# Editing an antibody Fv against YhcF

The target is YhcF, a GntR-family DNA-binding transcriptional regulator from Erysipelotrichales.

Target sequence: MNDFHANTPIYLQVMDDIKMQIMNGTLKPGDKLPSVRELASTLEVNPNTIQRAFVELEREGFMRTERAVGRFVADNQALIDECRDKQIKKIITLFIEQMQQLGISKEEILQYLKEDDYGRINSYSELK

Starting Fv, numbered sequentially within VH and VL: VH: QVQLVQSGAEVKKPGASVKVSCKASGYTFPSYNMHWVRQAPGQGLEWMGYILALFNVAKYNEKFRGKATMTSDTSASTAYMELSSLRSDDTAVYYCARDDSDKFYLDYWGQGTTVTVSS VL: DIVMTQSPSTLSASVGDRVTITCKASQDIDNDLAWYQQKPGKAPKLLISDASSLQSGVPSRFSGSGSGTEFTLTISSLQPDDFATYFCQQDKSSPLTFGQGTKLEIK

Structure prediction before any mutation:
């Protein structure tokens, strides 16, 4: 993301984007990442910001460094799966809370999900 | 094996637009910058810019800002470059090329797409 | 913008000759220079990165040297397959810029 939020440290936003790409399978274990120099130039951020993000990603187990070769997505599928599961649960919890604010019961939420017409405002017009 | 395959030649009239595609295979598409380089007939190479799909960020040579728009579709491993408001001096071969994800050396190139702008 | 100037613009040489192509940068670019070969109707091919690092699959008769503002590409024993146009490119600063090219004619 070239549009960083002012309220969150840039290195955390870089970390979150990379983690999302790992969790959704865009980046797979063993895949090479851009260098600190190249990524800092591309994102127009201080190289120390990218370096900080990479150090933290490696400390958390998402990334490994091969000295003189580069940086790679770590082969840590258990961590990736755990992180993905936590993210899914977080999204579901937020979704349920927002629906409850609309006064929607759990049973009604399940009914909406079964209909699979959310985002389709013109089911009537599609039948025509 | 790294391969970049571009869309076919285009003939356009002045004022039209054209969108050139570059389909990548054999590497992690989102992690490498995809550059666009043009070569007018009988001329040298001119760097236009690049896109990094991982962050959906495009960087342009200022000469081409507003003329070229670089995008990508990560699910299709495809980069695109659209040229707008075409003029006869936009006639050229347009190459996609990836860098090595470390420096801006262009280690693999597409076959080129000829765009001809004539009335 | 960093201007890359190649010399000569055209070079005629015979098979077996040693040839040298020069590239000058308008400012110090350290060793941030690449060389490309382009045959007629084909895309450029990366030969050398970082001024002197030979790319995989490139014949060892190709070599590069230089740093700062002056760089050379050398072909130690010219082969018929080496007929092409050669470009240098700097990687020091944006925008990336190429030399104007040197056309190598074998004769």
């Amino acid at each position: 993301m070239n549009d960083f939020h002012a309220n969150t440290p840039i290195y955390l936003q870089v970390m979150d984007d990379i983690k999302m790409q790992i969790m959704n399978g865009t980046l797979k274990p063993g895949d090479k990442l851009p260098s600190v120099r190249e990524l800092a130039s591309t994102l127009e951020v201080n190289p120390n910001t990218i370096q900080r993000a990479f150090v933290e990603l490696e400390r958390e187990g998402f990334m490994r460094t091969e000295r003189a070769v580069g940086r790679f997505v770590a082969d840590n599928q258990a961590l990736i799966d755990e992180c993905r599961d936590k993210q899914i649960k977080k999204i579901i919890t937020l979704f349920i809370e927002q629906m409850q604010q609309l006064g929607i019961s759990k049973e009604e939420i399940l009914q909406y999900l079964k209909e699979d017409d959310y985002g389709r405002i013109n089911s009537y017009s599609e039948l025509k | 094996q790294v391969q970049l395959v571009q869309s076919g030649a285009e003939v356009k009239k002045p004022g039209a637009s054209v969108k050139v595609s570059c389909k990548a295979s054999g590497y992690t598409f989102p992690s490498y910058n995809m550059h666009w380089v043009r070569q007018a007939p009988g001329q040298g190479l001119e760097w236009m810019g690049y896109i990094l799909a991982l962050f959906n960020v495009a960087k342009y040579n200022e000469k081409f800002r507003g003329k070229a728009t670089m995008t990508s579709d990560t699910s299709a491993s495809t980069a695109y470059m659209e040229l707008s408001s075409l003029r006869s001096d936009d006639t050229a071969v347009y190459y996609c090329a990836r860098d090595d994800s470390d420096k801006f050396y262009l280690d693999y190139w597409g076959q080129g797409t000829t765009v001809t702008v004539s009335s | 913008d960093i201007v890359m100037t190649q010399s000569p613009s055209t070079l005629s040489a015979s098979v077996g000759d040693r040839v040298t192509i020069t590239c000058k940068a308008s400012q110090d670019i350290d060793n941030d220079l690449a060389w490309y070969q382009q045959k007629p109707g084909k895309a450029p091919k990366l030969l050398i990165s970082d001024a002197s690092s030979l790319q995989s699959g490139v014949p060892s008769r190709f070599s590069g040297s230089g740093s700062g503002t002056e760089f050379t590409l050398t072909i130690s024993s010219l082969q018929p397959d080496d007929f092409a146009t050669y470009f240098c490119q700097q990687d020091k600063s944006s925008p990336l810029t190429f030399g104007q090219g040197t056309k190598l004619e074998i004769k």

Every structure and outcome here is a computed prediction, with no binding measurements behind it.

## VH P30H and S31T

Problem: In CDR-H1, VH Pro30 rests against target Thr26, while VH Ser31 hydrogen-bonds to the target's Lys32 backbone and touches Pro34. How do P30H and S31T alter recognition?

Solution: Predicted recognition improves, and this candidate becomes the parent sequence. VH His30 hydrogen-bonds to the target's Thr26 backbone and reaches Leu27, while VH Thr31 keeps only the Lys32 bond. The histidine's contacts may outweigh those lost, but neither edit is tested alone.

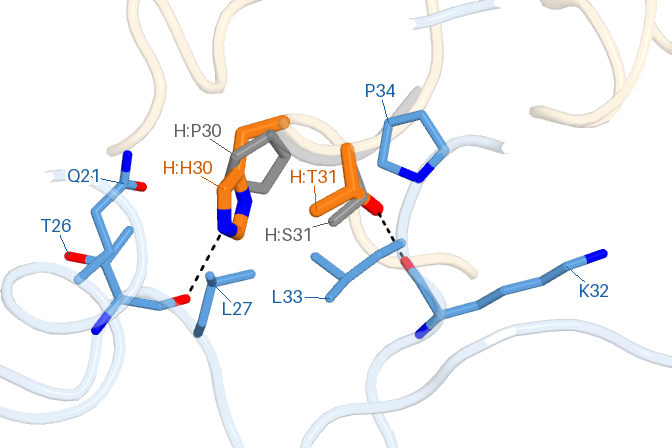
VH P30H and S31T, with old side chains gray and new ones orange, beside target Thr26, Leu27 and Lys32 in blue. The close-ups each come from a single predicted structure, whose polar contacts are dashed; a bond that most other predictions lack is treated as absent in the text.

## VH V57F and S101K

Problem: VH Val57 in CDR-H2 touches target Thr42, and VH Ser101 in CDR-H3 pairs backbones with target Ser35. What is the expected outcome of V57F with S101K?

Solution: Binding is likely much impaired. The Fv cannot be placed reliably, so contacts cannot explain the loss.

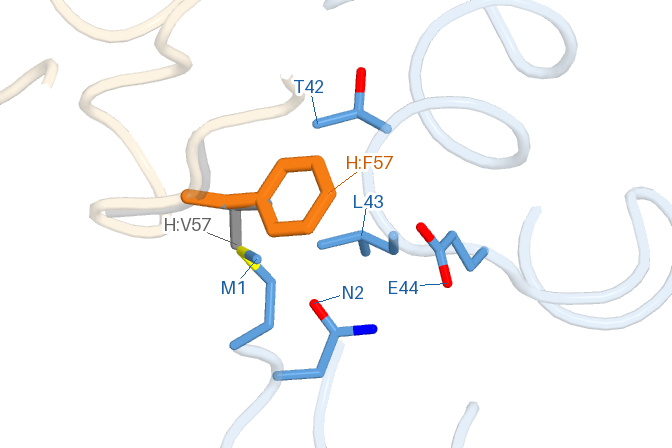
VH V57F overlaid on the parent's pose, near target Thr42 and Leu43.

## VH S101Q and VL D91S

Problem: VH Ser101 bonds to target Ser35, and VL Asp91 in CDR-L3 forms a salt bridge with target Arg37. Do S101Q and D91S tighten or loosen the modelled complex?

Solution: They tighten it greatly in the model, and both are kept. VH Gln101 still holds Ser35, lies against target Lys32 and Pro34, and hydrogen-bonds to the Lys32 backbone. VL Ser91 loses the bridge but retains a backbone bond. Glutamine's reach plausibly helps, though the edits cannot be separated.

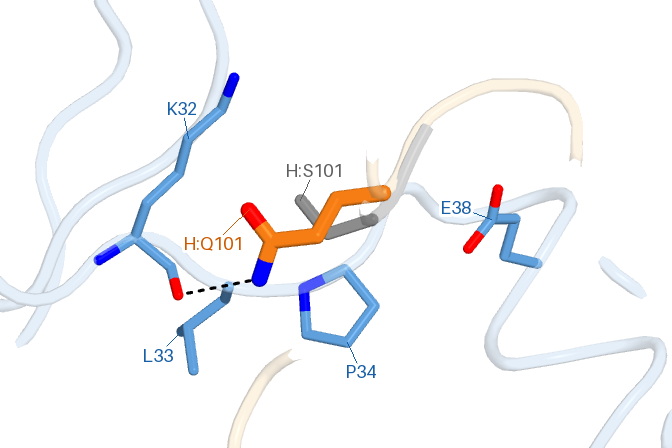
VH S101Q beside target Lys32 and Pro34.

## VH D102L

Problem: VH Asp102 in CDR-H3 hydrogen-bonds through its backbone to target Ser35 and Glu38. Does D102L give better affinity than the parent sequence?

Solution: No, predicted affinity is far poorer, and no dependable complex emerges. The contacts do not explain this, since leucine has the same backbone groups.

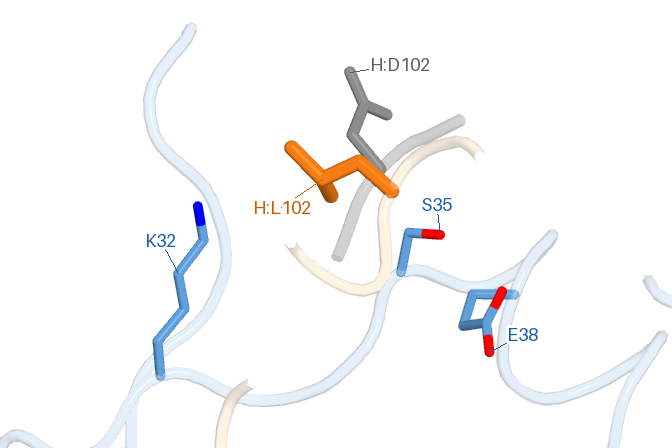
VH D102L near target Ser35 and Glu38.

## VH K59H

Problem: VH Lys59 in CDR-H2 forms a salt bridge with the target's Glu44, bonds to its Ser41 backbone and touches its Thr42. How does K59H alter recognition?

Solution: Predicted recognition worsens sharply, leaving the binding mode uncertain. Histidine, shorter and mostly neutral, probably cannot replace lysine's long, charged arm.

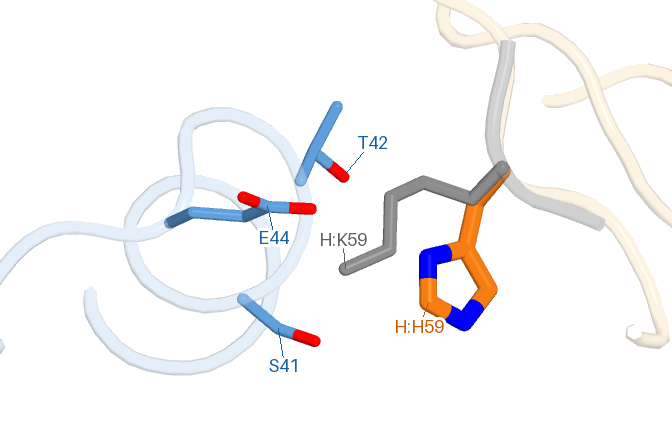
VH K59H beside target Ser41, Thr42 and Glu44.

## VH F55K

Problem: VH Phe55 in CDR-H2 nestles among target Met1, Asp17, Ile18, Leu39 and Leu43. What should we expect from F55K?

Solution: Binding is predicted to be far weaker, with no trustworthy placement. This largely hydrophobic patch probably suits an aromatic ring better than a charge, which is costly to bury.

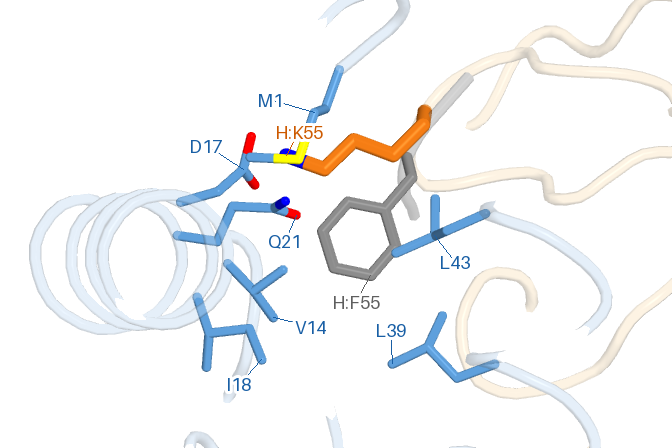
VH F55K overlaid on the parent's pose, among target Ile18, Leu39 and Leu43.

## VH N33R and F55M

Problem: VH Asn33 in CDR-H1 hydrogen-bonds to target Glu38, and VH Phe55 covers the hydrophobic patch. Do N33R and F55M tighten or loosen the complex?

Solution: The modelled complex loosens greatly. VH Arg33 gains a salt bridge to Glu38 and a hydrogen bond to target Thr42, but VH Met55 loses target Asp17 and Ile18. Poorer packing may outweigh the polar gains, though either edit could be responsible.

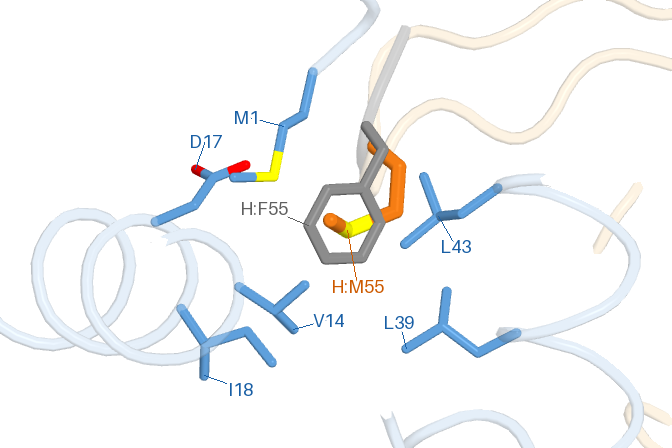
VH F55M near target Asp17, Ile18 and Leu39.

## VH D99K and F104R

Problem: In CDR-H3, VH Asp99 sits near the similarly charged target Glu38, while VH Phe104 lies against target Glu38 and Ser41. Do D99K and F104R improve affinity?

Solution: No, computed affinity is far poorer, and the Fv finds no convincing position. Positive charges look complementary to Glu38, but may crowd the site or sacrifice useful ring packing.

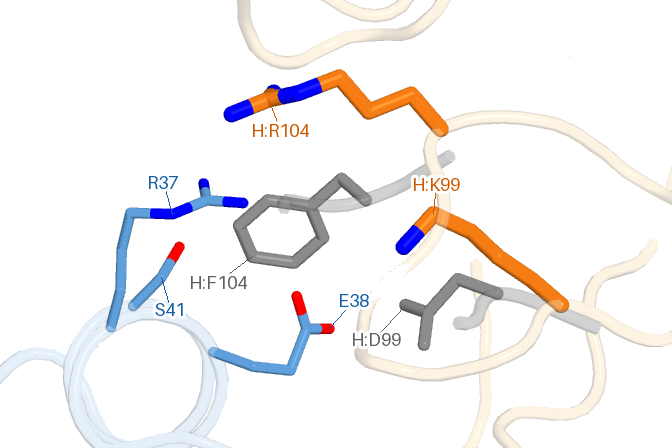
VH D99K and F104R near target Arg37, Glu38 and Ser41.

## VH K103D and F104V

Problem: VH Lys103 in CDR-H3 touches target Arg37 despite their shared positive charge. Both it and VH Phe104 make backbone bonds to target Glu38. How do K103D and F104V alter recognition?

Solution: Predicted recognition is much worse. VH Asp103 forms a salt bridge with Arg37, but both backbone bonds disappear and VH Val104 only grazes Glu38. The new charge pair apparently cannot compensate.

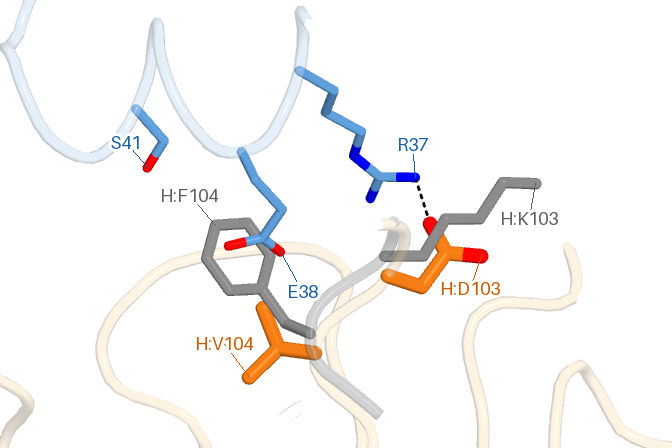
VH K103D and F104V beside target Arg37 and Glu38.

## VH L52V

Problem: VH Leu52 in CDR-H2 leans on target Thr42. How is L52V expected to compare with the parent sequence?

Solution: Binding is likely much impaired, and no reliable arrangement is found. Valine is also hydrophobic, but may be too short to fill the space.

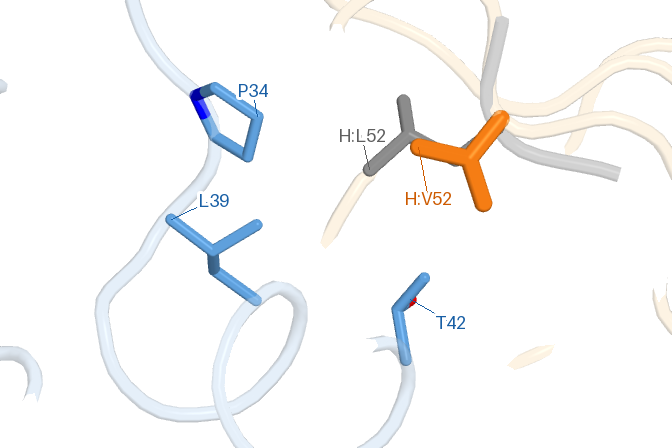
VH L52V near target Pro34, Leu39 and Thr42.

## VH H30P and K103R

Problem: VH His30 contacts target Thr26 and Leu27, and VH Lys103 contacts target Arg37 and Glu38. Do H30P and K103R tighten or loosen the complex?

Solution: They loosen the modelled complex severely, leaving its geometry unresolved. Restoring proline removes the side chain that bonds to Thr26, although the bulkier arginine may also contribute.

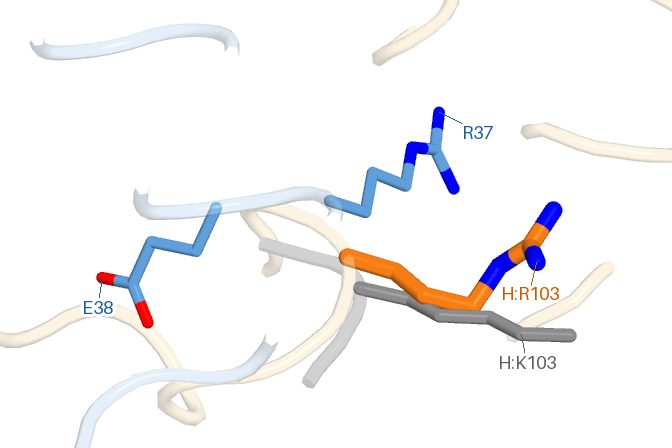
VH K103R beside target Arg37 and Glu38.

## VH N33H

Problem: VH Asn33 meets the target through a hydrogen bond to Glu38. Does N33H give better affinity?

Solution: Yes, predicted affinity is better, and the edit joins the parent sequence. VH His33 keeps that bond, adds another to target Thr42 and presses against target Pro34 and Glu38. A compact polar ring seems to supply both packing and hydrogen bonding here.

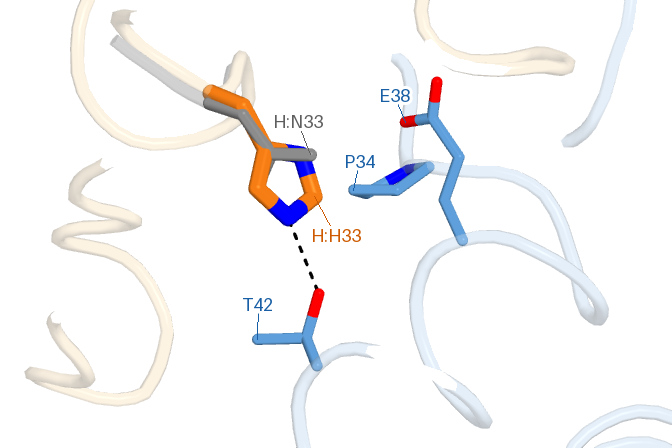
VH N33H among target Pro34, Glu38 and Thr42.

## VH D102L and F104K

Problem: The VH Asp102 backbone bonds to target Ser35 and Glu38, while VH Phe104 rests on target Glu38 and Ser41. How do D102L and F104K alter recognition?

Solution: Predicted recognition worsens. VH Lys104 hydrogen-bonds to Ser41 but lacks the ring's packing, and VH Leu102 loses the Glu38 bond. Packing elsewhere on target Pro34 and Thr42 also thins, suggesting a less snug fit.

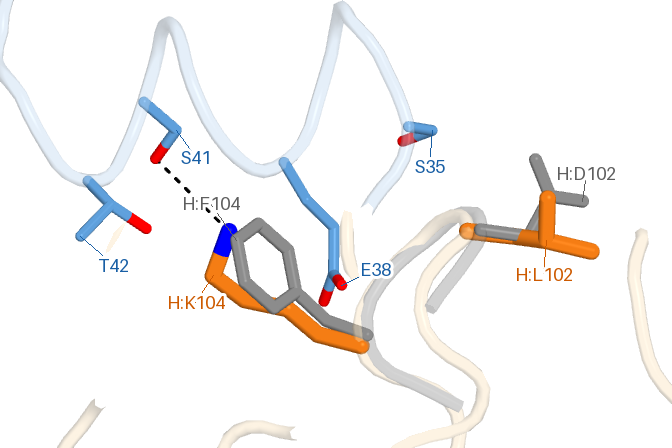
VH D102L and F104K near target Ser35, Glu38 and Ser41.

## VH T31Y and F104R

Problem: VH Thr31 bonds to the target's Lys32 backbone, and VH Phe104 covers target Glu38 and Ser41. What outcome is expected from T31Y with F104R?

Solution: Binding is predicted to suffer badly, and the candidate has no well-defined placement. Tyrosine may be too bulky, or arginine a poor substitute for the phenyl ring.

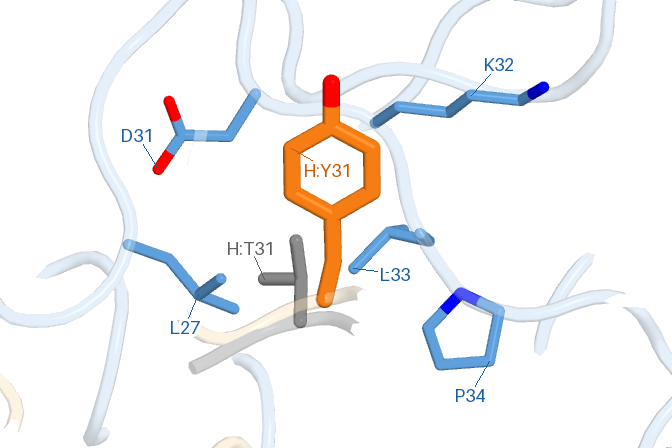
VH T31Y near target Asp31, Lys32 and Pro34.

## VH F55Y and F104G

Problem: VH Phe55 occupies the hydrophobic patch, and VH Phe104 sits against target Glu38 and Ser41. Do F55Y and F104G tighten or loosen the complex?

Solution: The modelled complex loosens. VH Tyr55 loses target Met1 and Ile18, while VH Gly104 retains only a backbone bond to Glu38. Reduced packing at either site could explain the decline.

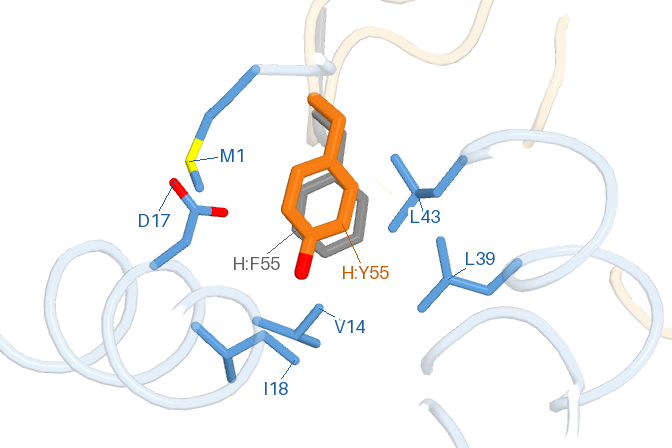
VH F55Y near target Met1, Ile18 and Leu39.

## VH F55N

Problem: Besides its ring contacts, VH Phe55 pairs backbones with target Met1. Does F55N improve affinity?

Solution: No, expected affinity is far poorer, with no credible docking. Asparagine is probably too small and polar for the hydrophobic patch.

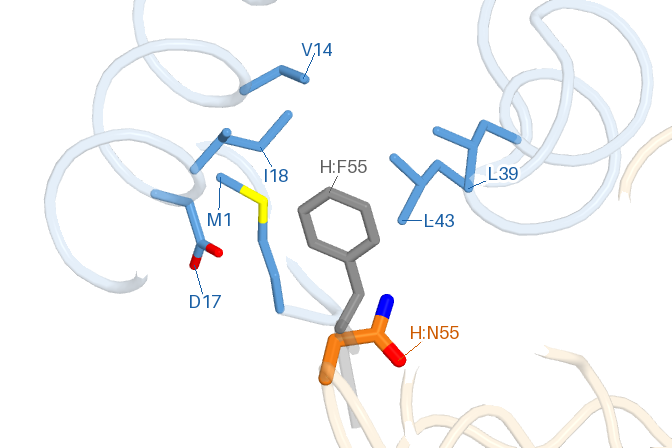
VH F55N overlaid on the parent's pose, near target Met1, Ile18 and Leu43.

## VH N56S and D99I

Problem: VH Asn56 in CDR-H2 just brushes target Met1, and VH Asp99 remains near target Glu38. How do N56S and D99I alter recognition?

Solution: Predicted recognition worsens greatly, and the Fv's position is uncertain. Removing an apparent charge repulsion does not rescue this candidate, and the contacts offer no explanation.

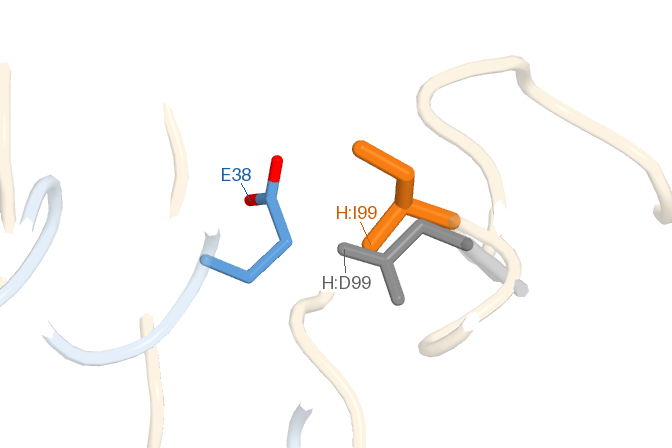
VH D99I beside target Glu38.

## The design with VH P30H, S31T, N33H, S101Q and VL D91S

The best candidate carries these edits and is predicted to bind far better than the start, with a confidently modelled interface.

Final sequence: VH: QVQLVQSGAEVKKPGASVKVSCKASGYTFHTYHMHWVRQAPGQGLEWMGYILALFNVAKYNEKFRGKATMTSDTSASTAYMELSSLRSDDTAVYYCARDDQDKFYLDYWGQGTTVTVSS VL: DIVMTQSPSTLSASVGDRVTITCKASQDIDNDLAWYQQKPGKAPKLLISDASSLQSGVPSRFSGSGSGTEFTLTISSLQPDDFATYFCQQSKSSPLTFGQGTKLEIK

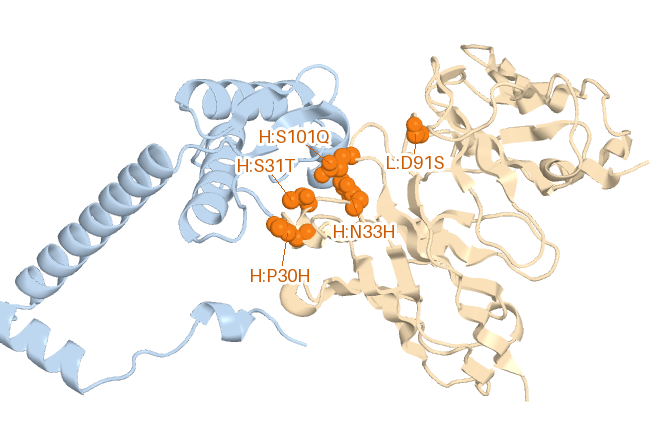
The final complex, with the target pale blue, the binder pale orange and side chains that differ from the start as orange spheres.

## What YhcF wants from a binder

The predictions favor hydrophobic packing from CDR-H2: VH Phe55 against target Met1, Ile18, Leu39 and Leu43, and VH Leu52 against target Pro34 and Thr42. Alongside them, VH Lys59 offers a long positive side chain to target Glu44.

They also favor polar side chains that both pack and hydrogen-bond. VH His33, spanning target Glu38 and Thr42, is the clearest case. VH His30 and Gln101 reach the target backbone at Thr26 and Lys32, though their support comes from paired edits. In CDR-H3, the preferred designs keep VH Asp102, Lys103 and Phe104, whose backbones hold target Glu38.

The predictions argue against polar or charged replacements for VH Phe55, against shortening VH Leu52 or Lys59, and against leucine at VH 102. Every candidate replacing VH Phe104 or Asp99 also fares worse, although always with a second edit. A new salt bridge appears to be poor compensation for lost packing.